# Side-chain requirements of a minibinder against a basic, loop-rich site

A surface built largely from loops and rich in arginine and lysine poses a chemical problem: a binder must cover charged and polar groups while compensating them for the water they lose. The target here, a bacterial dinitrogenase iron-molybdenum cofactor biosynthesis domain-containing protein, presents such a surface to a helical minibinder of 67 residues.

Target sequence: MKIAITSQNFRTITGHAGKTRRFLVYADDGQGNAIEVDRLDLSREMAMHEFRGDEHPLQAMDVLITGGCGQGFVRRMAAWGIQVLPTSETAPQAAAQAVLEGRPLPPPEPHQH

Starting binder sequence: SEEEEVERLYREYRAMGFNDEKLIAFLEEVIEQYSELVAEGIPLSRRQREDFQAYIRLRRKLKRRQQ

Predicted structure:
Amino acid sequence: MKIAITSQNFRTITGHAGKTRRFLVYADDGQGNAIEVDRLDLSREMAMHEFRGDEHPLQAMDVLITGGCGQGFVRRMAAWGIQVLPTSETAPQAAAQAVLEGRPLPPPEPHQH
Amino acid sequence: SEEEEVERLYREYRAMGFNDEKLIAFLEEVIEQYSELVAEGIPLSRRQREDFQAYIRLRRKLKRRQQ
């Protein structure tokens, strides 16, 4: 399982997933621990709101954690087989760990897109 | 304090492998994205506003060192 997290600052989970060009990537270390295995620092045209191509690095992901997103973003991710999990959690490793263990995330803040 | 927060933030990015020049360019995009959200009328939480200001202060500090 590969878990992408929207993170414009590479420190915290950020919202506005359709505008986001930067992601942390988490996976199981083989011992049940979620570890950061990659960072995506994509160009402006690779934000989903701008993206027009056929191949996107997010296509390799199983789950996407974000502080917020719109329904159009959710549908586009679902077309690639990616489950979107909005959350108020701000710590990337804690959120990835919870997903890996099948634990629920706290719900997103109201008005977060 | 503000200075302690900025220094902690700097050390965190250094640990990620950023040098000062790359970090300035990176922070310019972080700051731009916060500015775009504000311009679109999307409210920032208290924590988001504090982070936004911390990024601005760090970029300013780094630019002064480079002159």

All structures and outcomes are computed, with each variant judged by a prediction model's interface score and not by experiment. Each round alters the working design, the best variant up to that point, and is compared with it.

## The binder face over the target's Asn9–Arg11 loop

Round 1 makes the substitution M16Y in binder helix 1, where Met16 lies against the target's Phe10 and Arg39. The predicted effect is negative, and methionine stays. The variant cannot be placed reliably on the target, so its contacts are unknown. A rigid ring may fit poorly in a space that suits a flexible chain.

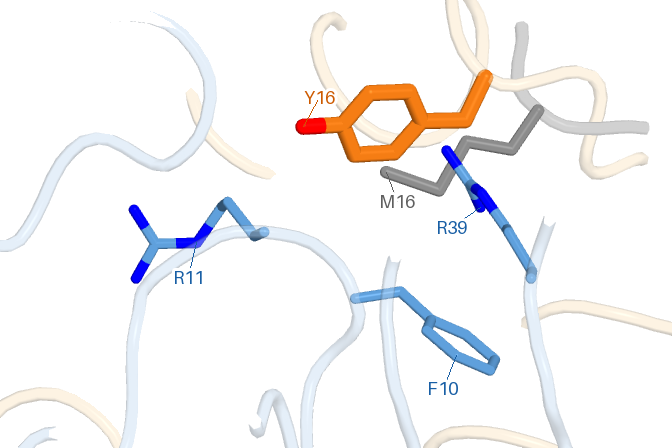
M16Y is shown beside target Phe10, Arg11 and Arg39, with the old side chain in gray, the new one in orange and the target's residues in blue. Each close-up shows one of several predicted models, with close polar atoms joined by dashes; some don't hold up in repeat predictions, and the text doesn't count them.

Round 2 introduces F26P in helix 2, replacing a ring that rests on target Asn9, Phe10 and Arg22. The variant is inferior by the score and has no dependable bound arrangement. Proline lacks both the broad aromatic surface and the backbone NH that a helix uses for hydrogen bonding, and either loss could contribute.

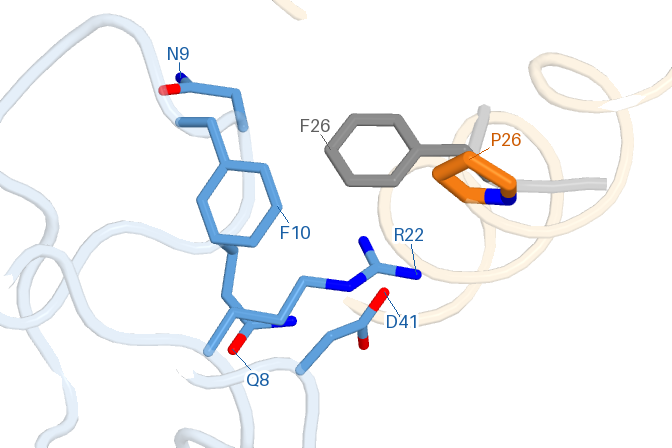
F26P is overlaid on the earlier design's pose, with target Gln8, Asn9, Phe10, Arg22 and Asp41.

In round 3, Y13A replaces a helix 1 tyrosine that hydrogen-bonds to the backbone of target Asn9 and leans on Arg11. This variant is predicted to bind far worse, and its position on the target becomes uncertain. Alanine is probably too short to reach the loop, and it has no hydroxyl to offer.

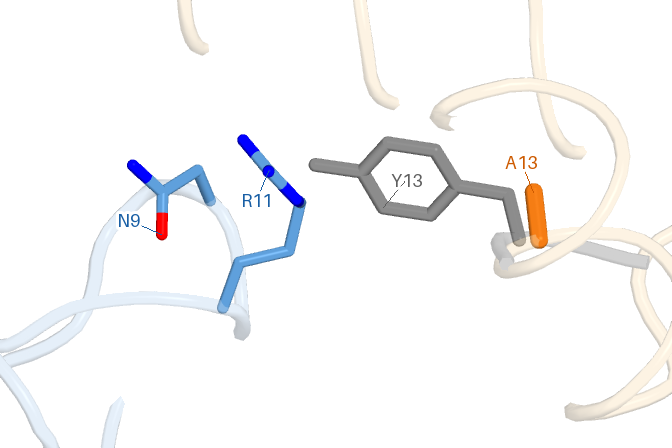
Y13A is overlaid on the earlier design's pose, with target Asn9 and Arg11.

Round 4 tests Y55H in helix 3. Binder Tyr55 hydrogen-bonds to target Asn9 and Arg11 and also sits against Asn9. The modelled interface deteriorates sharply, leaving no trustworthy complex. Histidine can form hydrogen bonds too, but its shorter reach likely keeps it from the place occupied by the tyrosine hydroxyl.

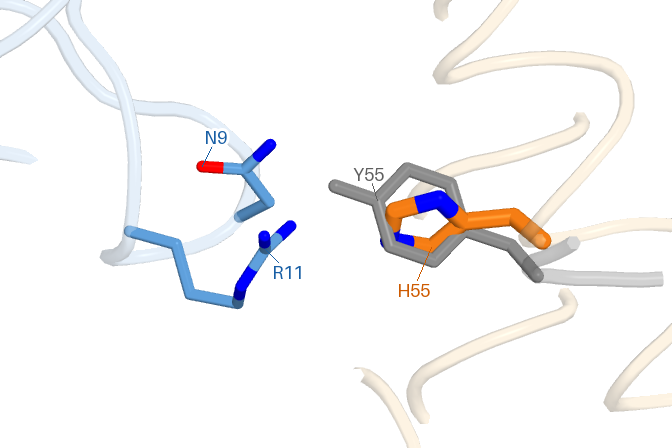
Y55H is shown with target Asn9 and Arg11.

Round 5 applies F26E to the binder ring that covers target Asn9, Phe10 and Arg22. The result is expected to be a much weaker binder, so the starting sequence remains the working design. Glutamate could in principle pair with Arg22, but no credible binding geometry emerges. Taken with the proline variant, this suggests that the position depends on a large nonpolar surface, even beside a positive charge.

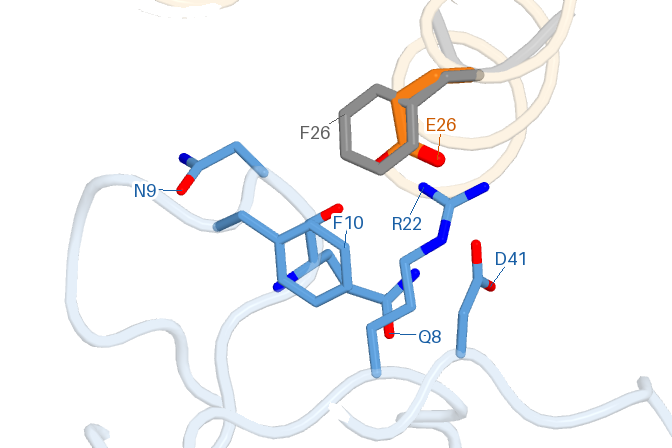
F26E is overlaid on the earlier design's pose, with target Gln8, Asn9, Phe10, Arg22 and Asp41.

Round 6 combines two substitutions, E12Y+V30L. Binder Glu12, in helix 1, forms a salt bridge with target Arg11, while Val30, in helix 2, touches target Asn9. The modelled interface improves, and both substitutions enter the working design.

Tyr12 now lies along Arg11 and hydrogen-bonds to the backbone of target Phe10, and Leu30 maintains the Asn9 contact. Arg11 loses its contact with binder Tyr13 but gains a salt bridge with binder Asp51. The arginine thus still has an acidic partner, while the larger side chains may cover the loop more fully. The contributions of the two substitutions cannot be separated.

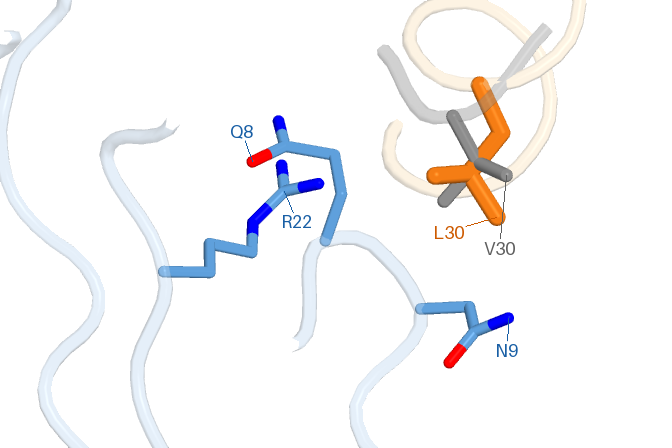
V30L is shown with target Gln8, Asn9 and Arg22.

## Binder Leu9 and the loop between helices 2 and 3

Round 7 tests L9Y+I42L. Binder Leu9, in helix 1, rests against target Arg11, whereas the loop residue Ile42 has no persistent partner on the target. The predicted effect is strongly negative, and neither substitution is kept. No reliable complex is available to explain this. Tyrosine might crowd the groups around Arg11, or leucine might reshape the binder loop.

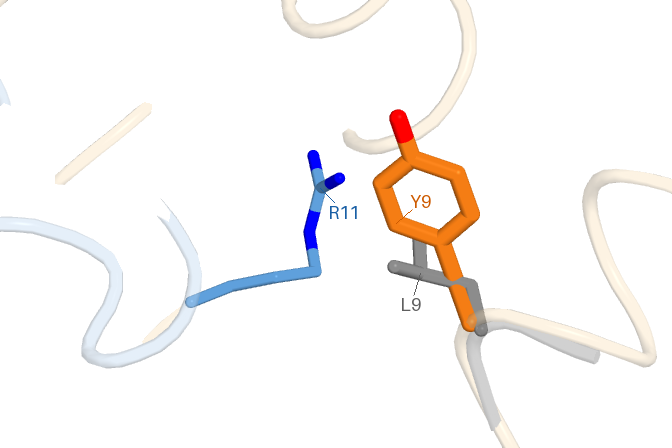
L9Y is overlaid on the earlier design's pose, with target Arg11.

Round 8 changes only the loop, with I42S at the same largely unengaged isoleucine. The variant is predicted to bind worse and is set aside. Serine makes no lasting contact with the target either, so the contacts do not explain the result.

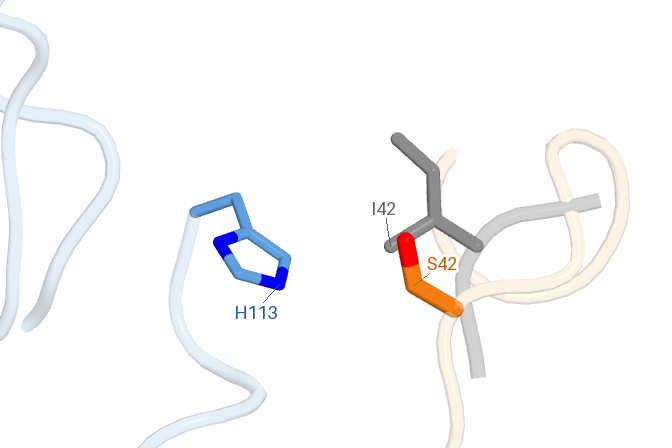
I42S is shown with target His113.

Round 9 makes I42H, again replacing a side chain without a consistent target contact. By the score, it is inferior to the working design, and Ile42 stays. Binder His42 does reach target His16, and binder Gln33 gains a hydrogen bond to target Gln8, so added contacts alone are a poor guide. One reading of both loop variants is that isoleucine supports the binder's local shape better than a polar residue does.

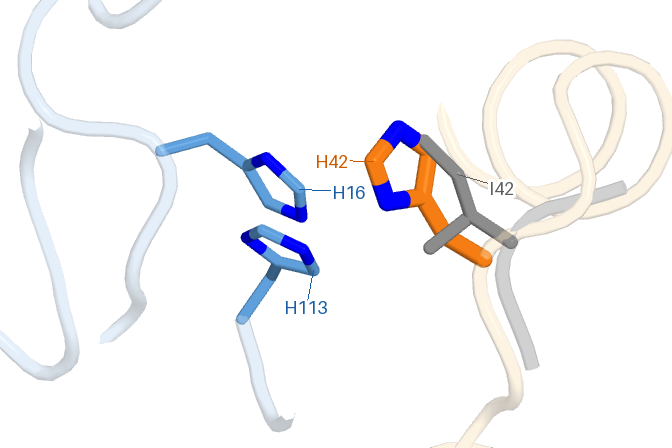
I42H is shown with target His16 and His113.

## Helix 2 and the basic patch around target Lys19

In round 10, E40Q replaces the helix 2 glutamate that forms a salt bridge with target Lys19. The modelled interface deteriorates greatly, and the binder has no well-defined placement. Glutamine is nearly the same size as glutamate but neutral, which points to the negative charge as the important feature.

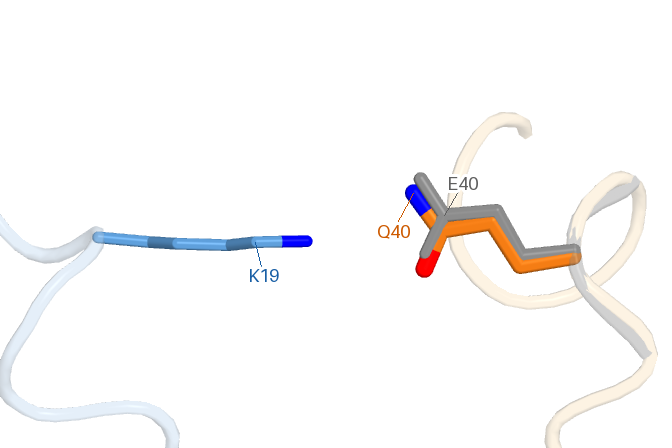
E40Q is overlaid on the earlier design's pose, with target Lys19.

Round 11 makes E29Q on the same helix. In the working design, Glu29 forms salt bridges with target Arg21, Arg22 and Arg44. Predicted binding is far worse, and the glutamate is retained. The variant's contacts cannot be assigned, but a neutral amide presumably compensates these clustered positive charges much less well than a carboxylate.

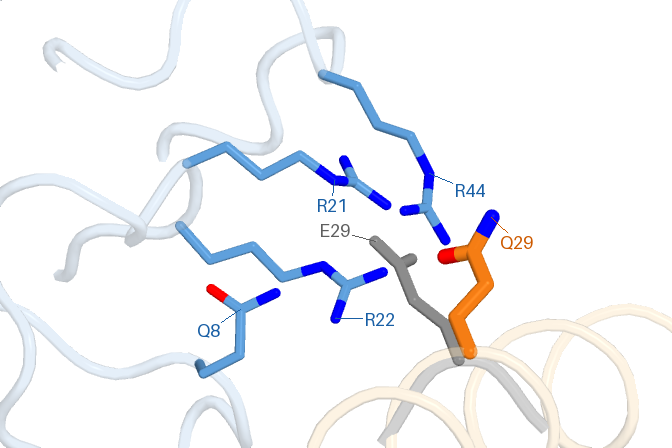
E29Q is overlaid on the earlier design's pose, with target Gln8, Arg21, Arg22 and Arg44.

Round 12 introduces Q33F one helical turn along, where binder Gln33 touches target Gln8. The variant is far superior by the score and becomes the working design. Phe33 keeps the Gln8 contact and extends to target Lys19 and Thr20. Binder Leu37 also comes against Lys19, and binder Glu36 forms a salt bridge with target Arg44.

The ring probably helps by covering the nonpolar parts of polar residues, such as the methylene chain of lysine. The gains apparently outweigh two changes at binder Glu29, which loses its bridge to target Arg21 and now lies near the like charge of target Asp41.

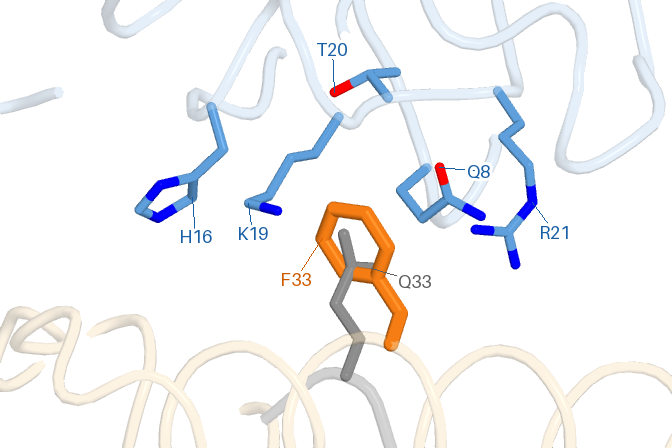
Q33F is shown with target Gln8, His16, Lys19, Thr20 and Arg21.

## Polar contacts of helices 2 and 3

Round 13 tests E40W+Y55Q. Binder Glu40 pairs with target Lys19, and binder Tyr55 hydrogen-bonds to target Asn9 and Arg11. This combination is expected to be a far weaker binder and is not carried forward. Its bound geometry is unresolved. Tryptophan removes the charge and glutamine shortens the reach, in line with rounds 10 and 4, although the share of each is unknown.

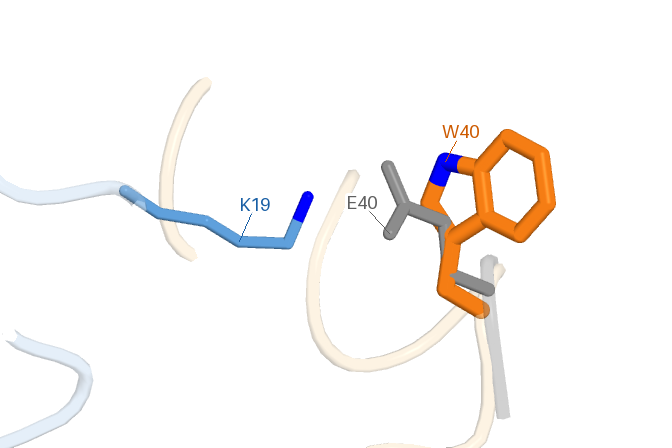
E40W is overlaid on the earlier design's pose, with target Lys19.

Round 14 makes Q48E in helix 3, where Gln48 hydrogen-bonds to target His16. The predicted effect is positive, and Glu48 joins the working design. It bonds to the same histidine, so there is no new partner to account for the gain. A carboxylate may accept that hydrogen bond more strongly than an amide, and its charge may suit the generally basic site.

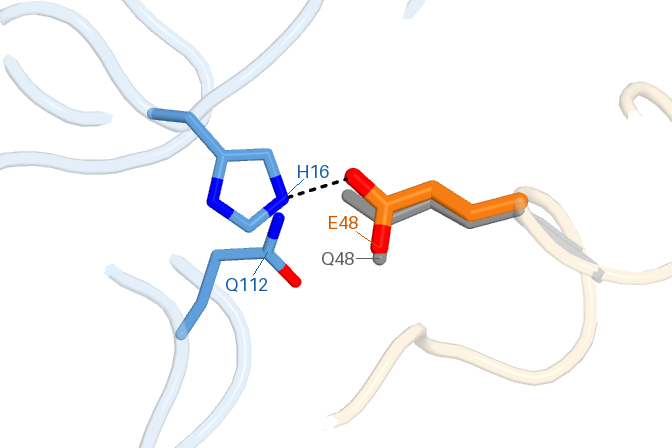
Q48E is shown with target His16 and Gln112.

## Positions facing target Arg44, Arg39 and Arg22

In round 15, E32G removes a helix 2 side chain that forms a salt bridge with target Arg44. The score is essentially unchanged, and the working design keeps Glu32. Glycine has no regular contact with the target. The bridge appears dispensable, perhaps because binder Glu36 also pairs with Arg44.

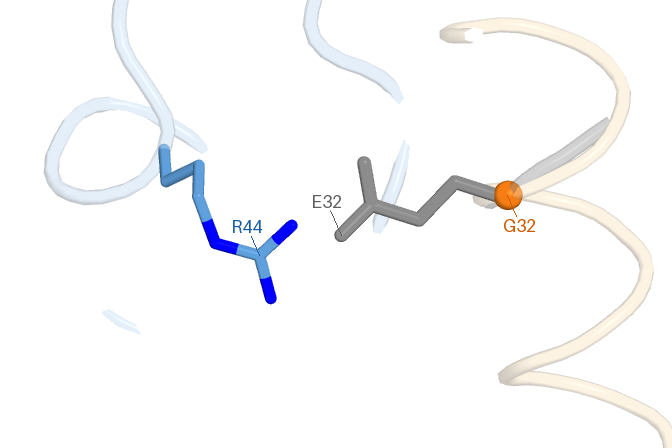
E32G is shown with target Arg44.

Round 16 applies M16Q to the helix 1 methionine lying against target Phe10 and Arg39. The predicted effect is neutral, so Met16 stays. Glutamine exchanges that packing for a hydrogen bond to Arg39, plausibly an even trade. Together with M16Y, tested in the starting design, this suggests that a slender, flexible shape matters more here than polarity.

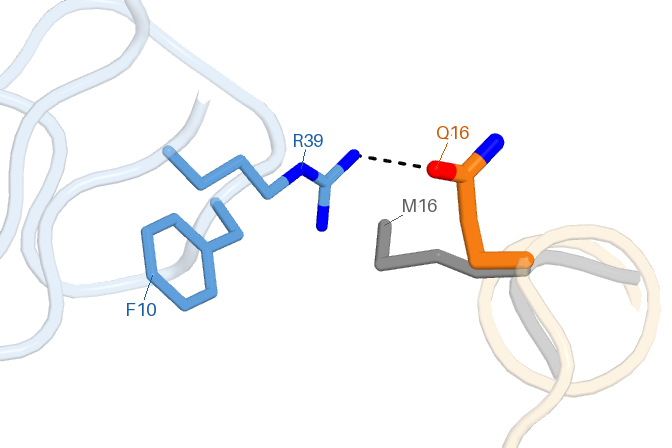
M16Q is shown with target Phe10 and Arg39.

Round 17 introduces E29Y. Binder Glu29 at this stage bridges to target Arg22 and sits close to target Asp41. The variant is far inferior by the score and is discarded. Tyr29 lies against target Arg21 and Arg22, but the salt bridge is gone and binder Phe33 loses contact with target Thr20. As with E29Q, losing the charge seems costly, even though it should relieve any repulsion from Asp41.

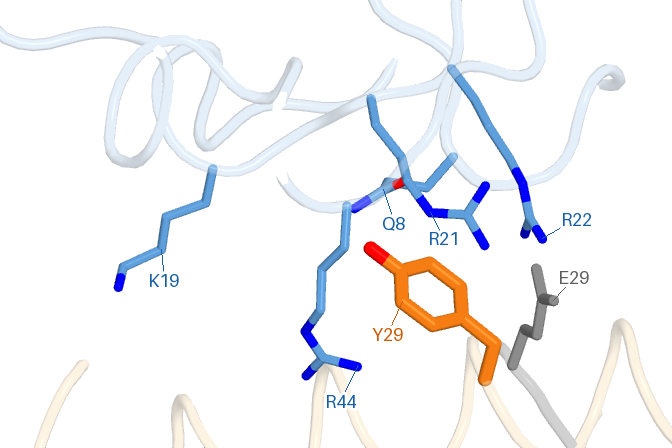
E29Y is shown with target Gln8, Lys19, Arg21, Arg22 and Arg44.

## The interface as a whole

The best design of the series is the round 14 variant. It carries E12Y+V30L+Q33F+Q48E and is predicted to bind far better than the starting design, with a confidently modelled interface.

Final binder sequence: SEEEEVERLYRYYRAMGFNDEKLIAFLEELIEFYSELVAEGIPLSRREREDFQAYIRLRRKLKRRQQ

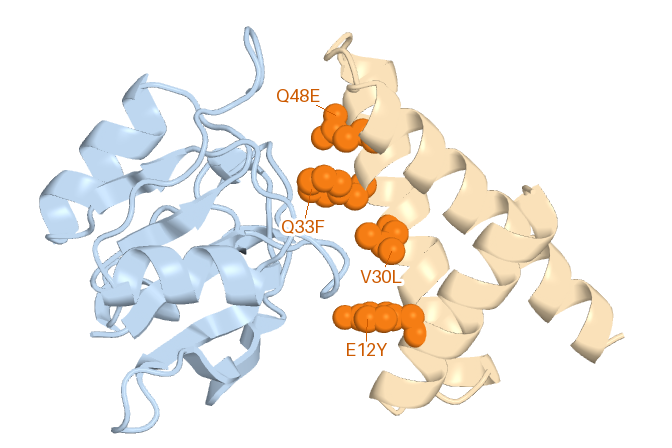
The whole final complex is shown with the target in pale blue, the binder in pale orange and the side chains that differ from the start as orange spheres.

The predictions favor aromatic side chains around the target's Gln8–Arg11 loop. Binder Tyr13 and Tyr55 hydrogen-bond to target Asn9, and binder Phe26 covers Asn9, Phe10 and Arg22. Binder Tyr12 and Leu30, supported only as a pair, add packing along this loop. Binder Phe33, which gives the largest favorable step, spans target Gln8, Lys19 and Thr20.

They also favor acids at particular binder positions: Glu29 facing target Arg22, Glu40 facing Lys19 and Glu48 facing His16. Not every salt bridge counts equally, since binder position 32 tolerates glycine. Position 16 accepts a flexible methionine or glutamine.

The changes that the predictions disfavor are neutral residues at binder positions 29 and 40, shorter side chains at 13 and 55, proline or an acid at 26, a bulky ring at 16, and polar replacements for Ile42. In the models, this site is best served by rings that cover its loops and by carboxylates placed against specific partners, with neither standing in for the other at positions 26 and 29.